# Fitting a nanobody to the helix and strand of a DUF2249 domain

The site on this bacterial DUF2249 domain-containing protein posed a problem of mixed chemistry. A helix and a neighbouring strand offered aliphatic side chains and a tyrosine ring, but these lay among glutamines and an aspartate. A binder had to cover the nonpolar surface without stripping water from polar groups and leaving them unpaired.

Target sequence: MQDISLSPKSSCGCGGHDEALPELDARTIPHAIRHAAIHGVVDSLQPGTAFVLVAPHDPIPLIAQIQQRHGQDVAVSYVQQGPDAWKLKLARS

Starting nanobody (VHH) sequence: QLQLVESGGGLVQAGGSMRLSCAASRNVGDYAMGWHRQAPGKQRELVAKIVMRLPAYADSVKGRFTISRDNTKNTVYLQMNSLKVEDTAVYYCAAISLYDGKSYWGQGTQVTVSS

This is the structural model for those sequences.
């Protein structure tokens, strides 16, 4: 199952223009399977979709692995660079 | 053991430009590279980093600073443009292993921006 639609709800769904991307909170995934779970989600992204990865530390090795595996097909950008959480947008083109 | 040596710091007038260099003792292709800075009485802060092809910058320097690397020279650069007095700090080169996240630091180079 690769559905990662975890979105915060703040109001009624009245066709908003600033809808939040779904978040995958890696802090809730057991460390032993964390990278495998994240790669599974990224591998299953459909073209034109995106999500936000939330990590407890700057996930530099994981970013490198994603760039090596997906090249230009998945764009990575920092949304938040700590101090409490690192948030990265991962977007499949 | 990876060793990092910064150079290129000095005195510069506000609005000016300066390029810092960080020479690595060996190939750094397997490292994320970055620059941090520490002003007197302040905590060390990230300025810029590059993870393979992905650069990232602190908000305070976006559009003014550019990180780059030349793997044939084992060297990482920080091009600093439109310098401000608040950019005054000791600048540290950092390398973070892409395999285990272990970090290595240089001894720092002083940048002083005068008004």
């Amino acid at each position: 199952m690769q559905d990662i639609s975890l979105s915060p709800k703040s109001s009624c769904g009245c066709g908003g223009h600033d809808e939040a991307l779904p978040e995958l909170d890696a802090r809730t995934i057991p460390h032993a399977i964390r990278h495998a779970a994240i790669h599974g989600v990224v591998d299953s992204l459909q073209p034109g979709t995106a999500f936000v990865l939330v990590a407890p530390h700057d996930p530099i090795p994981l970013i490198a692995q994603i760039q090596q595996r997906h090249g230009q097909d998945v764009a990575v950008s920092y949304v938040q660079q700590g101090p409490d959480a690192w948030k990265l947008k991962l977007a499949r083109s | 053991q990876l060793q990092l040596v910064e150079s290129g710091g000095g005195l510069v007038q506000a609005g000016g430009s300066m390029r810092l260099s960080c020479a690595a003792s060996r190939n750094v292709g397997d490292y994320a590279m970055g620059w941090h800075r520490q002003a007197p009485g302040k905590q060390r802060e990230l300025v810029a980093k590059i993870v393979m092809r992905l650069p990232a910058y602190a908000d305070s320097v976006k559009g003014r600073f550019t990180i780059s690397r030349d793997n044939t020279k084992n060297t990482v650069y920080l091009q600093m443009n439109s310098l401000k007095v608040e950019d005054t700090a000791v600048y540290y080169c950092a390398a973070i292993s892409l395999y285990d996240g272990k970090s290595y630091w240089g001894q720092g180079t002083q940048v002083t921006v005068s008004s």

Residues are numbered sequentially along each chain, not by an antibody scheme. All structures were predicted and all binding outcomes computed from them, not measured.

In the starting model, CDR2 made most of the contacts. Binder Val51, Met52 and Arg53 met the target helix, Leu54, Ala56 and Tyr57 met the strand, and Lys49 reached target Asp58 and Tyr78. Binder Ala32 in CDR1 and Ile96 and Leu98 in CDR3 also touched the helix. A script chose the mutations, making each mutant from the running best.

## 1. L98W

In the prediction, L98W seemed to hurt binding. Binder Leu98 had rested against Ala64 on the target helix, and with tryptophan there the complex could not be placed reliably. The indole may have been too bulky for that spot. The starting design remained the running best.

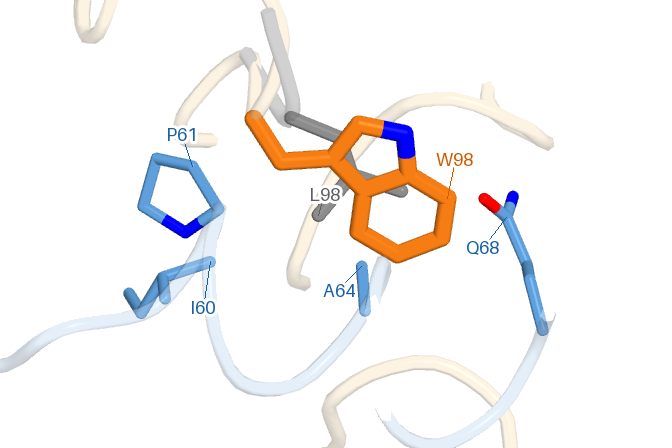
L98W near target Ile60, Pro61, Ala64 and Gln68, with the old side chain gray, the new one orange and target residues blue. The close-ups each come from a single predicted structure, whose polar contacts are dashed; the text follows the consensus of the predictions, so the two can differ.

## 2. R53N

With R53N, the binder's affinity was predicted to rise. Binder Arg53 had made a backbone hydrogen bond to target Gln67, whereas Asn53 only grazed that residue, and binder Val51 lost its own backbone bond to it. These losses did not explain the gain. R53N was carried forward.

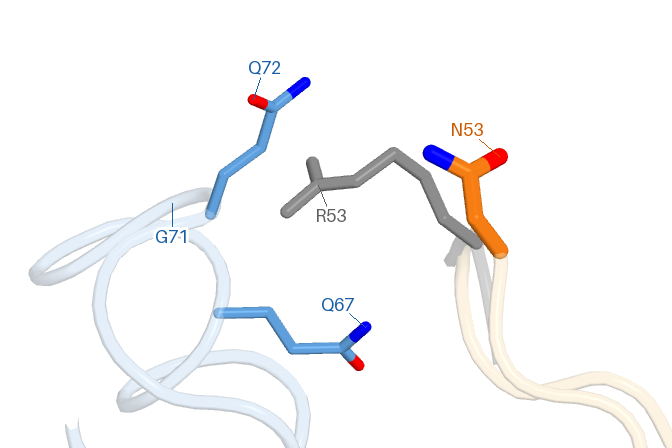
R53N beside target Gln67, Gly71 and Gln72.

## 3. A56D

The model estimated that A56D greatly diminished binding. Binder Ala56 had lain against target Tyr78, and the mutant yielded no trustworthy arrangement of the two chains. A methyl group sits comfortably against an aromatic ring, while a carboxylate there would probably pay heavily for shedding water. Alanine was kept.

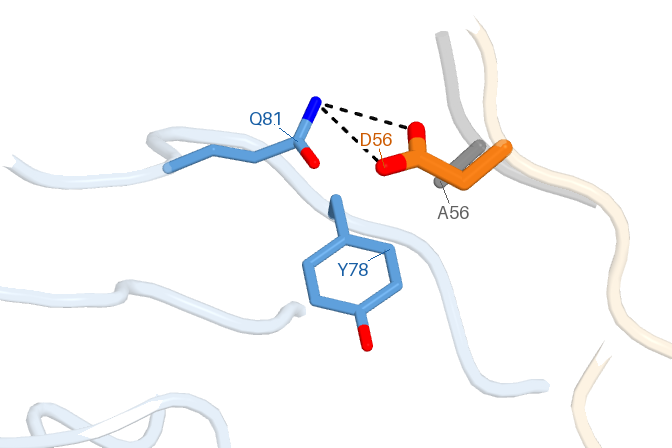
A56D beside target Tyr78 and Gln81.

## 4. K49M

Relative to the running best, K49M made the predicted interaction much weaker. Binder Lys49 had formed a salt bridge with target Asp58 while both hydrogen bonding to and lying against target Tyr78. The mutant had no dependable binding geometry. Methionine retains much of lysine's nonpolar reach, so the missing ammonium group was the likely cause. Lysine stayed.

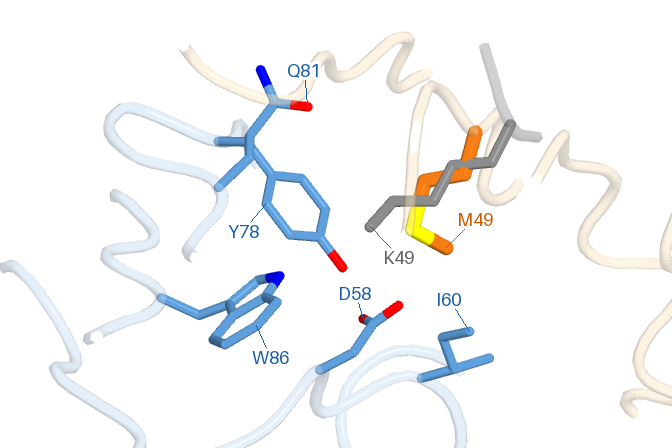
K49M among target Asp58, Ile60, Tyr78, Gln81 and Trp86.

## 5. V51I and N53R

Together, V51I and N53R appeared to help computed binding. In the running best, binder Val51 had touched target Ile60 and Ile63. Isoleucine, one carbon larger, also reached Ala64 and Tyr78, spanning helix and strand. Binder residues 51 and 53 both regained their backbone hydrogen bonds to target Gln67, although binder Ile96 lost contact with target Ile60.

This mutant became the running best. The step itself could not be divided between the two mutations, but N53R was a reversion, so the accumulated gain over the starting design belonged to V51I, plausibly through fuller packing.

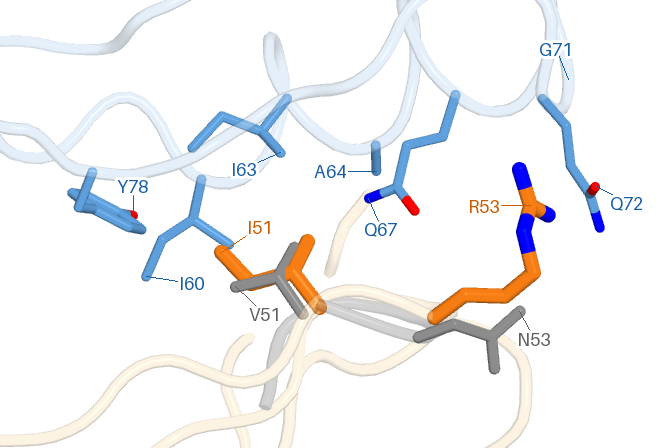
V51I and N53R with target Ile60, Ile63, Ala64, Gln67 and Tyr78.

## 6. A56D

With A56D in this binder, affinity was expected to fall sharply. Binder Asp56 stayed against target Tyr78 and added a hydrogen bond to target Gln81, and binder Leu98 picked up target Ile60. However, binder Tyr57 lost its backbone bond to Gln81, and Tyr78 lost both the packing of binder Ile51 and the hydrogen bond from binder Lys49. The new bond apparently came at the expense of its neighbours, and the mutation was dropped.

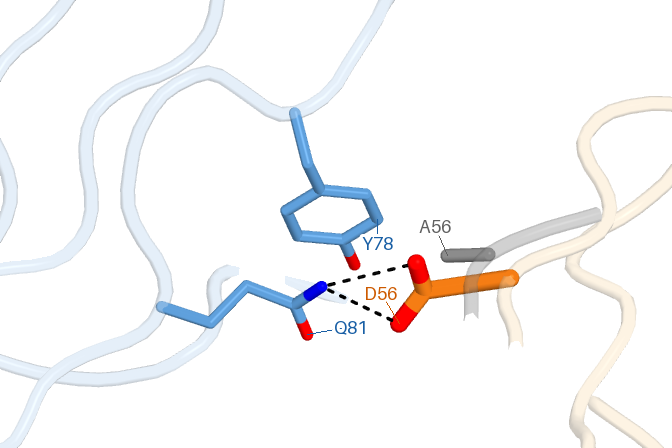
A56D with the target strand residues Tyr78 and Gln81.

## 7. L98R

By the model's estimate, L98R reduced binding substantially. Binder Arg98 kept leucine's contact with target Ala64, added packing and a hydrogen bond at Gln68, and made a backbone bond to Gln65. Binder Ile96 also regained target Ile60. Yet binder Ile51 and Arg53 both lost their backbone bonds to target Gln67. That disturbance, or the cost of partly burying a charge, may have outweighed the additions. Leucine was retained.

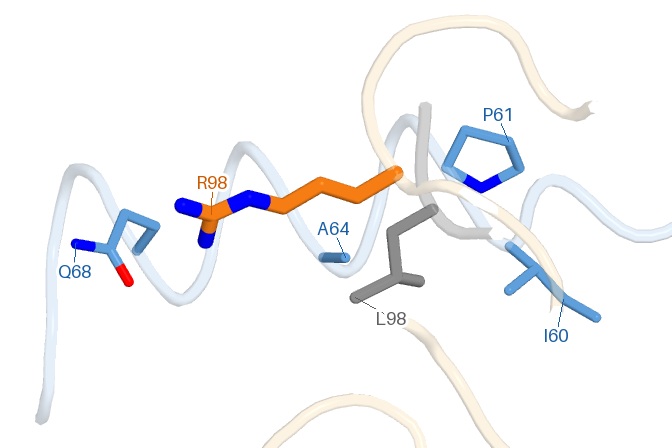
L98R facing target Ile60, Pro61, Ala64 and Gln68.

## 8. A56D and K102R

Compared with the running best, A56D with K102R made the modelled interaction far weaker. Binder Asp56 bonded to target Gln81, while the links from binder Tyr57 to Gln81 and from binder Ile51 to target Tyr78 disappeared. Binder Lys49 gained a contact with target Ile60. Position 102 in CDR3 had no stable contact as lysine or arginine, leaving aspartate the likelier cause. Neither mutation was kept.

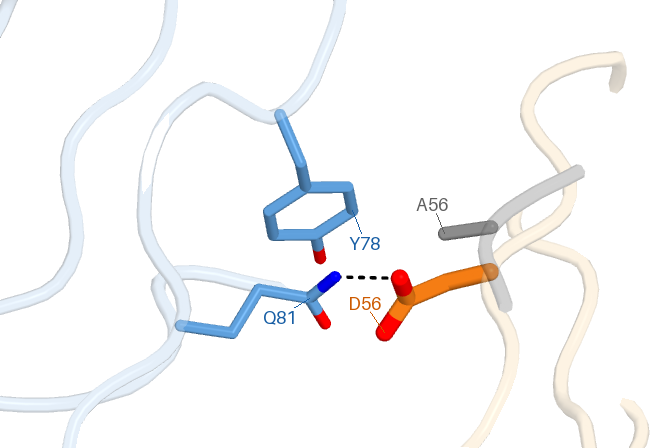
A56D next to target Tyr78 and Gln81.

## 9. I51V and M52W

The pair I51V and M52W seemed to hurt predicted binding badly. Binder Ile51 had bridged helix and strand, and Met52 had lain across target Ala64, Gln67 and Gln68. No convincing complex emerged for the mutant. Shortening one side chain while making its flexible neighbour a broad ring could have spoiled the fit, but their shares were not separable. Both were discarded.

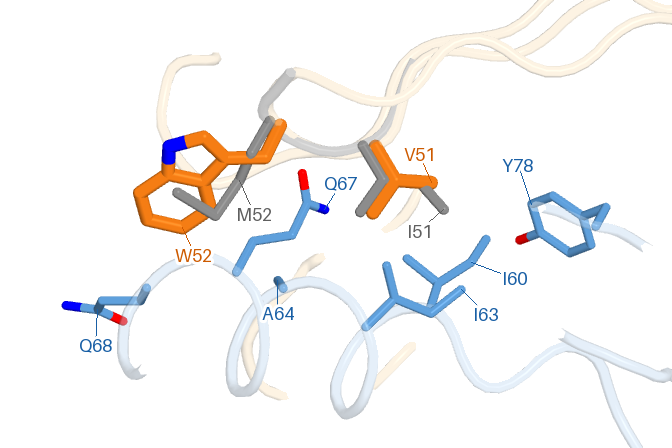
I51V and M52W with target Ile60, Ile63, Ala64, Gln67, Gln68 and Tyr78.

## 10. G101E

Once the binder carried G101E, its predicted affinity rose. Gly101 in CDR3 had made no persistent contact, whereas glutamate lay against Pro61 on the target helix. No salt bridge or hydrogen bond appeared. Its methylenes may have covered the proline ring while the carboxylate stayed solvated, and replacing glycine may also have steadied the loop. G101E joined V51I in the running best.

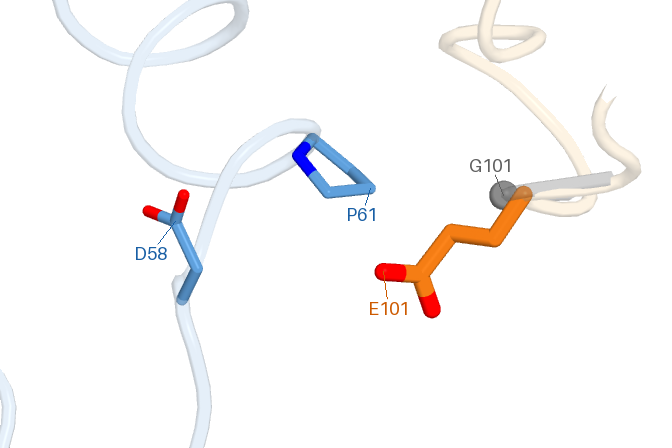
G101E near target Asp58 and Pro61.

## 11. K49F and E101M

The model estimated that K49F with E101M severely diminished binding. Binder Lys49 had engaged target Asp58 and Tyr78, and binder Glu101 had covered target Pro61, but the mutant's placement was too uncertain to read. Phenylalanine cannot form a salt bridge, which fitted the K49M result, although E101M might have contributed. The running best was unchanged.

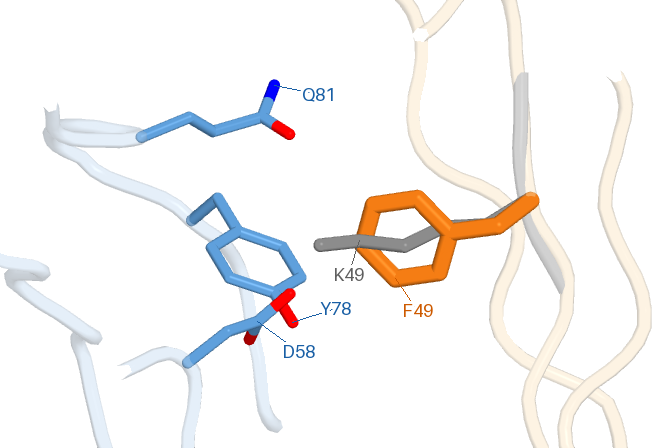
K49F near target Asp58, Tyr78 and Gln81, with the mutant laid onto the earlier design's pose.

## 12. G29K and A56D

Against the running best, G29K with A56D made the computed interaction weaker. Binder position 29 in CDR1 had no lasting contact before or after. Binder Asp56 bonded to target Gln81, as did Lys49 this time, but binder Tyr57 lost its backbone bond there and binder Ile51 left target Tyr78. The damage probably arose at the strand, and neither mutation went forward.

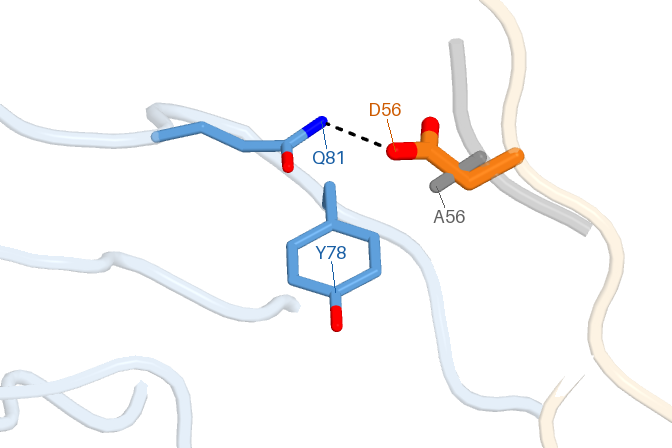
A56D alongside target Tyr78 and Gln81.

## 13. A56D

On its own, A56D appeared to hurt modelled binding. Binder Asp56 gained the hydrogen bond to target Gln81, with the same losses at binder Ile51 and Tyr57. Aspartate was thus sufficient for those losses in the Glu101 background, without any change in CDR1. Ala56 remained.

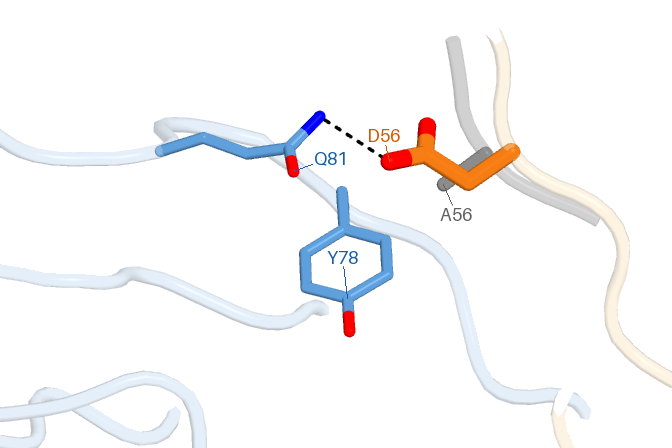
A56D shown with target Tyr78 and Gln81.

## 14. E101Y

With E101Y, the binder's affinity was predicted to fall. Binder Tyr101 touched target Pro61 just as glutamate had, so the contacts did not account for the difference. Reaching the proline was evidently not the whole story, and a flexible, charged side chain may have suited this position better than a ring. Glutamate was kept.

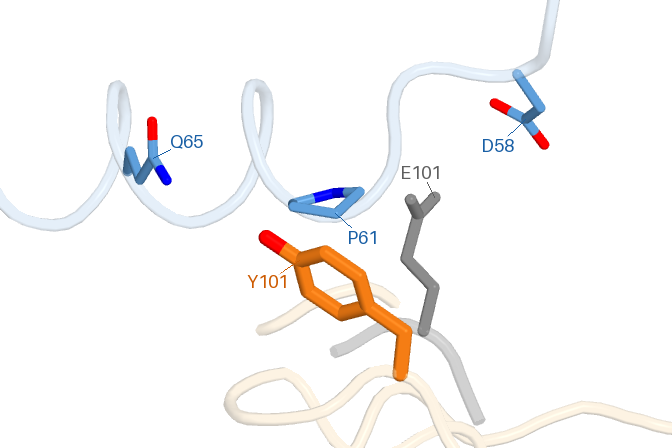
E101Y near target Asp58, Pro61 and Gln65.

## 15. M33L and A56D

The calculation indicated that M33L with A56D diminished binding. Binder residue 33 in CDR1 made no consistent target contact in either form. Binder Asp56 once more bonded to target Gln81, while binder Tyr57 lost that partner and binder Ile51 lost target Tyr78. M33L offered no evident rescue, and both were dropped.

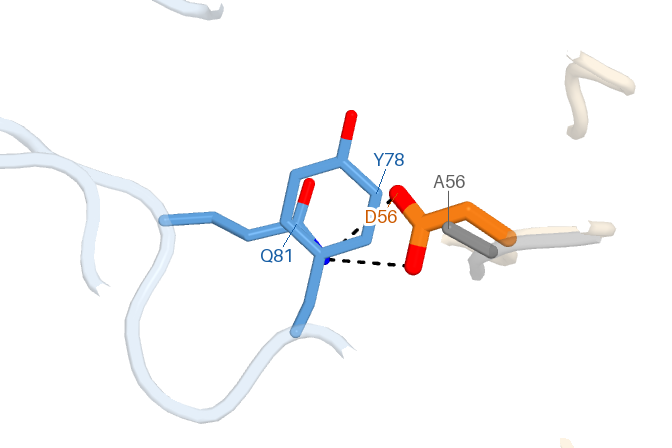
A56D by the target's Tyr78 and Gln81.

## 16. K49N

Relative to the running best, K49N left the predicted interaction far weaker. Binder Asn49 still hydrogen bonded to target Tyr78, but lost lysine's packing against it and the salt bridge to target Asp58. The nanobody shifted, bringing its Leu46 to target Tyr78 and Gln81 and its Leu54 to target Gln67. Meanwhile binder Ile51 lost Tyr78 and its backbone bond to Gln67, and binder Met52 also left Gln67. A short, neutral amide apparently could not replace lysine's charge and reach, so Lys49 stayed.

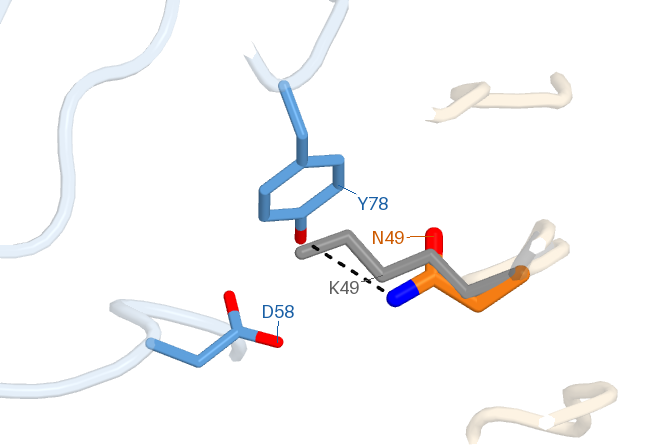
K49N with target Asp58 and Tyr78, the old binder laid onto the new pose.

## 17. M52F and L54N

In the prediction, M52F with L54N seemed to hurt binding greatly. Binder Met52 had covered part of the target helix, and Leu54 had nestled against target Val76 and Tyr78. The mutant settled into no reliable orientation. An amide on that nonpolar patch was a plausible liability, as was a rigid ring at position 52, but neither was tested alone. Both were set aside.

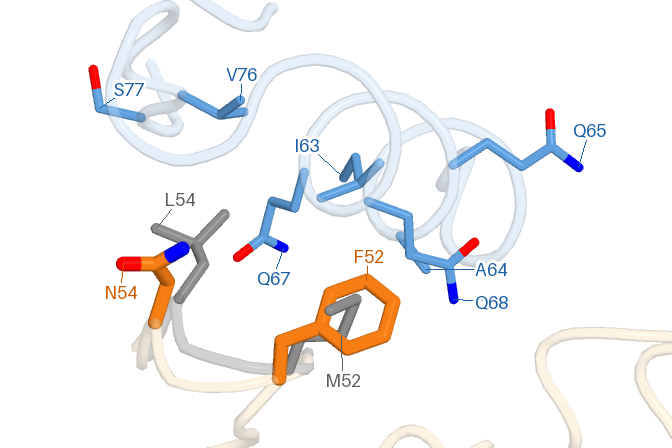
M52F and L54N near target Ala64, Gln67, Gln68 and Val76, with the mutant laid onto the earlier design's pose.

## 18. R53W and L54I

With R53W and L54I, affinity was expected to drop steeply. In place of arginine's backbone bond, binder Trp53 hydrogen bonded to target Gln67 and lay against Gln67 and Gly71. Binder Ile54 also touched Gln67, but lacked leucine's contacts with target Val76 and Tyr78. Losing the strand packing may have outweighed the new contacts, though either mutation could have been responsible. Neither was retained.

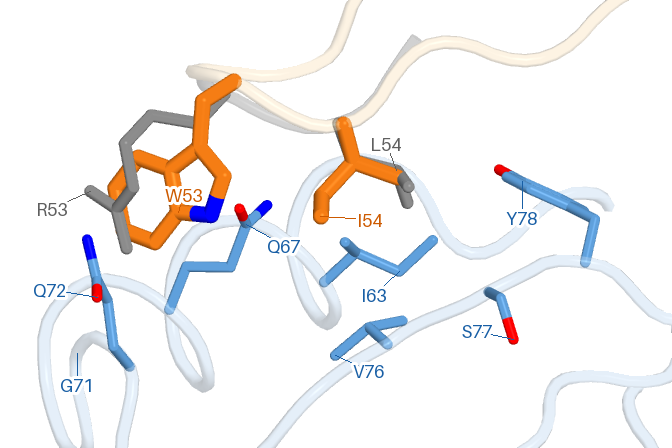
R53W and L54I among target Gln67, Gly71, Val76 and Tyr78.

## 19. M52V

The model estimated that M52V left binding essentially unchanged. Binder Val52 kept methionine's contacts with target Ala64 and Gln67 but no longer reached Gln68, suggesting that this last contact added little. With no clear gain, the running best kept Met52.

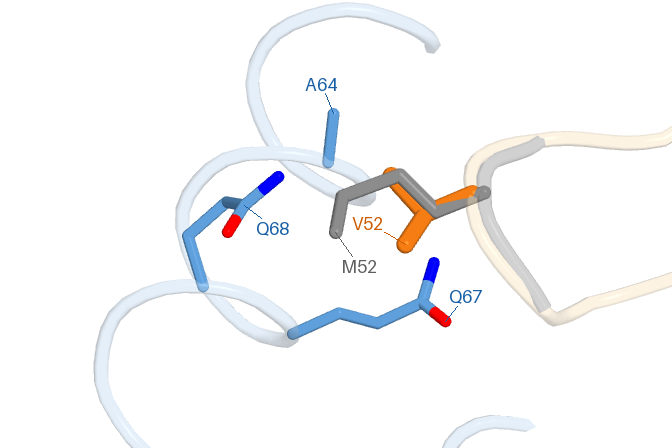
M52V beside target Ala64, Gln67 and Gln68.

## What this target wants from a binder

The best design overall carried V51I and G101E. It had a confidently modelled interface and was predicted to bind far better than the starting nanobody.

Final sequence: QLQLVESGGGLVQAGGSMRLSCAASRNVGDYAMGWHRQAPGKQRELVAKIIMRLPAYADSVKGRFTISRDNTKNTVYLQMNSLKVEDTAVYYCAAISLYDEKSYWGQGTQVTVSS

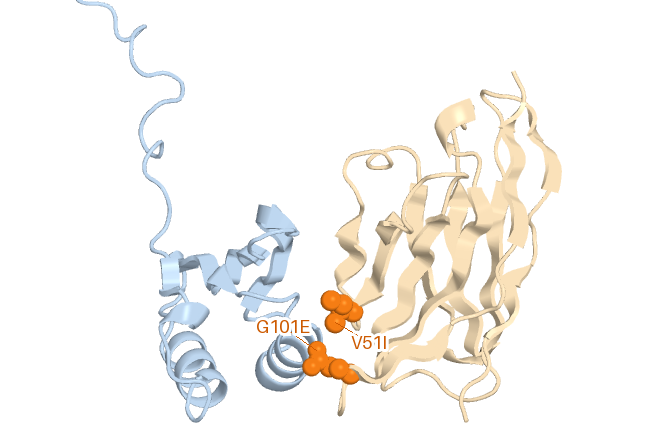
The whole final complex, with the target pale blue, the binder pale orange and the side chains that differ from the start as orange spheres.

The predictions favored an interface carried by CDR2 and organized around target Tyr78 and the adjacent helix. Binder position 49 did best with lysine, long and charged enough to engage both target Asp58 and Tyr78. Isoleucine at binder position 51 joined helix to strand, while Leu54 and the small Ala56 supplied nonpolar cover for the strand. Backbone hydrogen bonds to target Gln67 and Gln81 accompanied this packing, although R53N showed that those to Gln67 could be lost in a design that improved.

Along the helix, the predictions accepted methionine or valine at binder position 52, preferred leucine to tryptophan or arginine at 98, and preferred glutamate to glycine or tyrosine at 101. They argued most consistently against uncharged replacements for Lys49 and against aspartate at 56. Extra hydrogen bonds were a poor bargain when they displaced existing contacts, and the lasting predicted gains came from modest additions of packing around an intact salt bridge.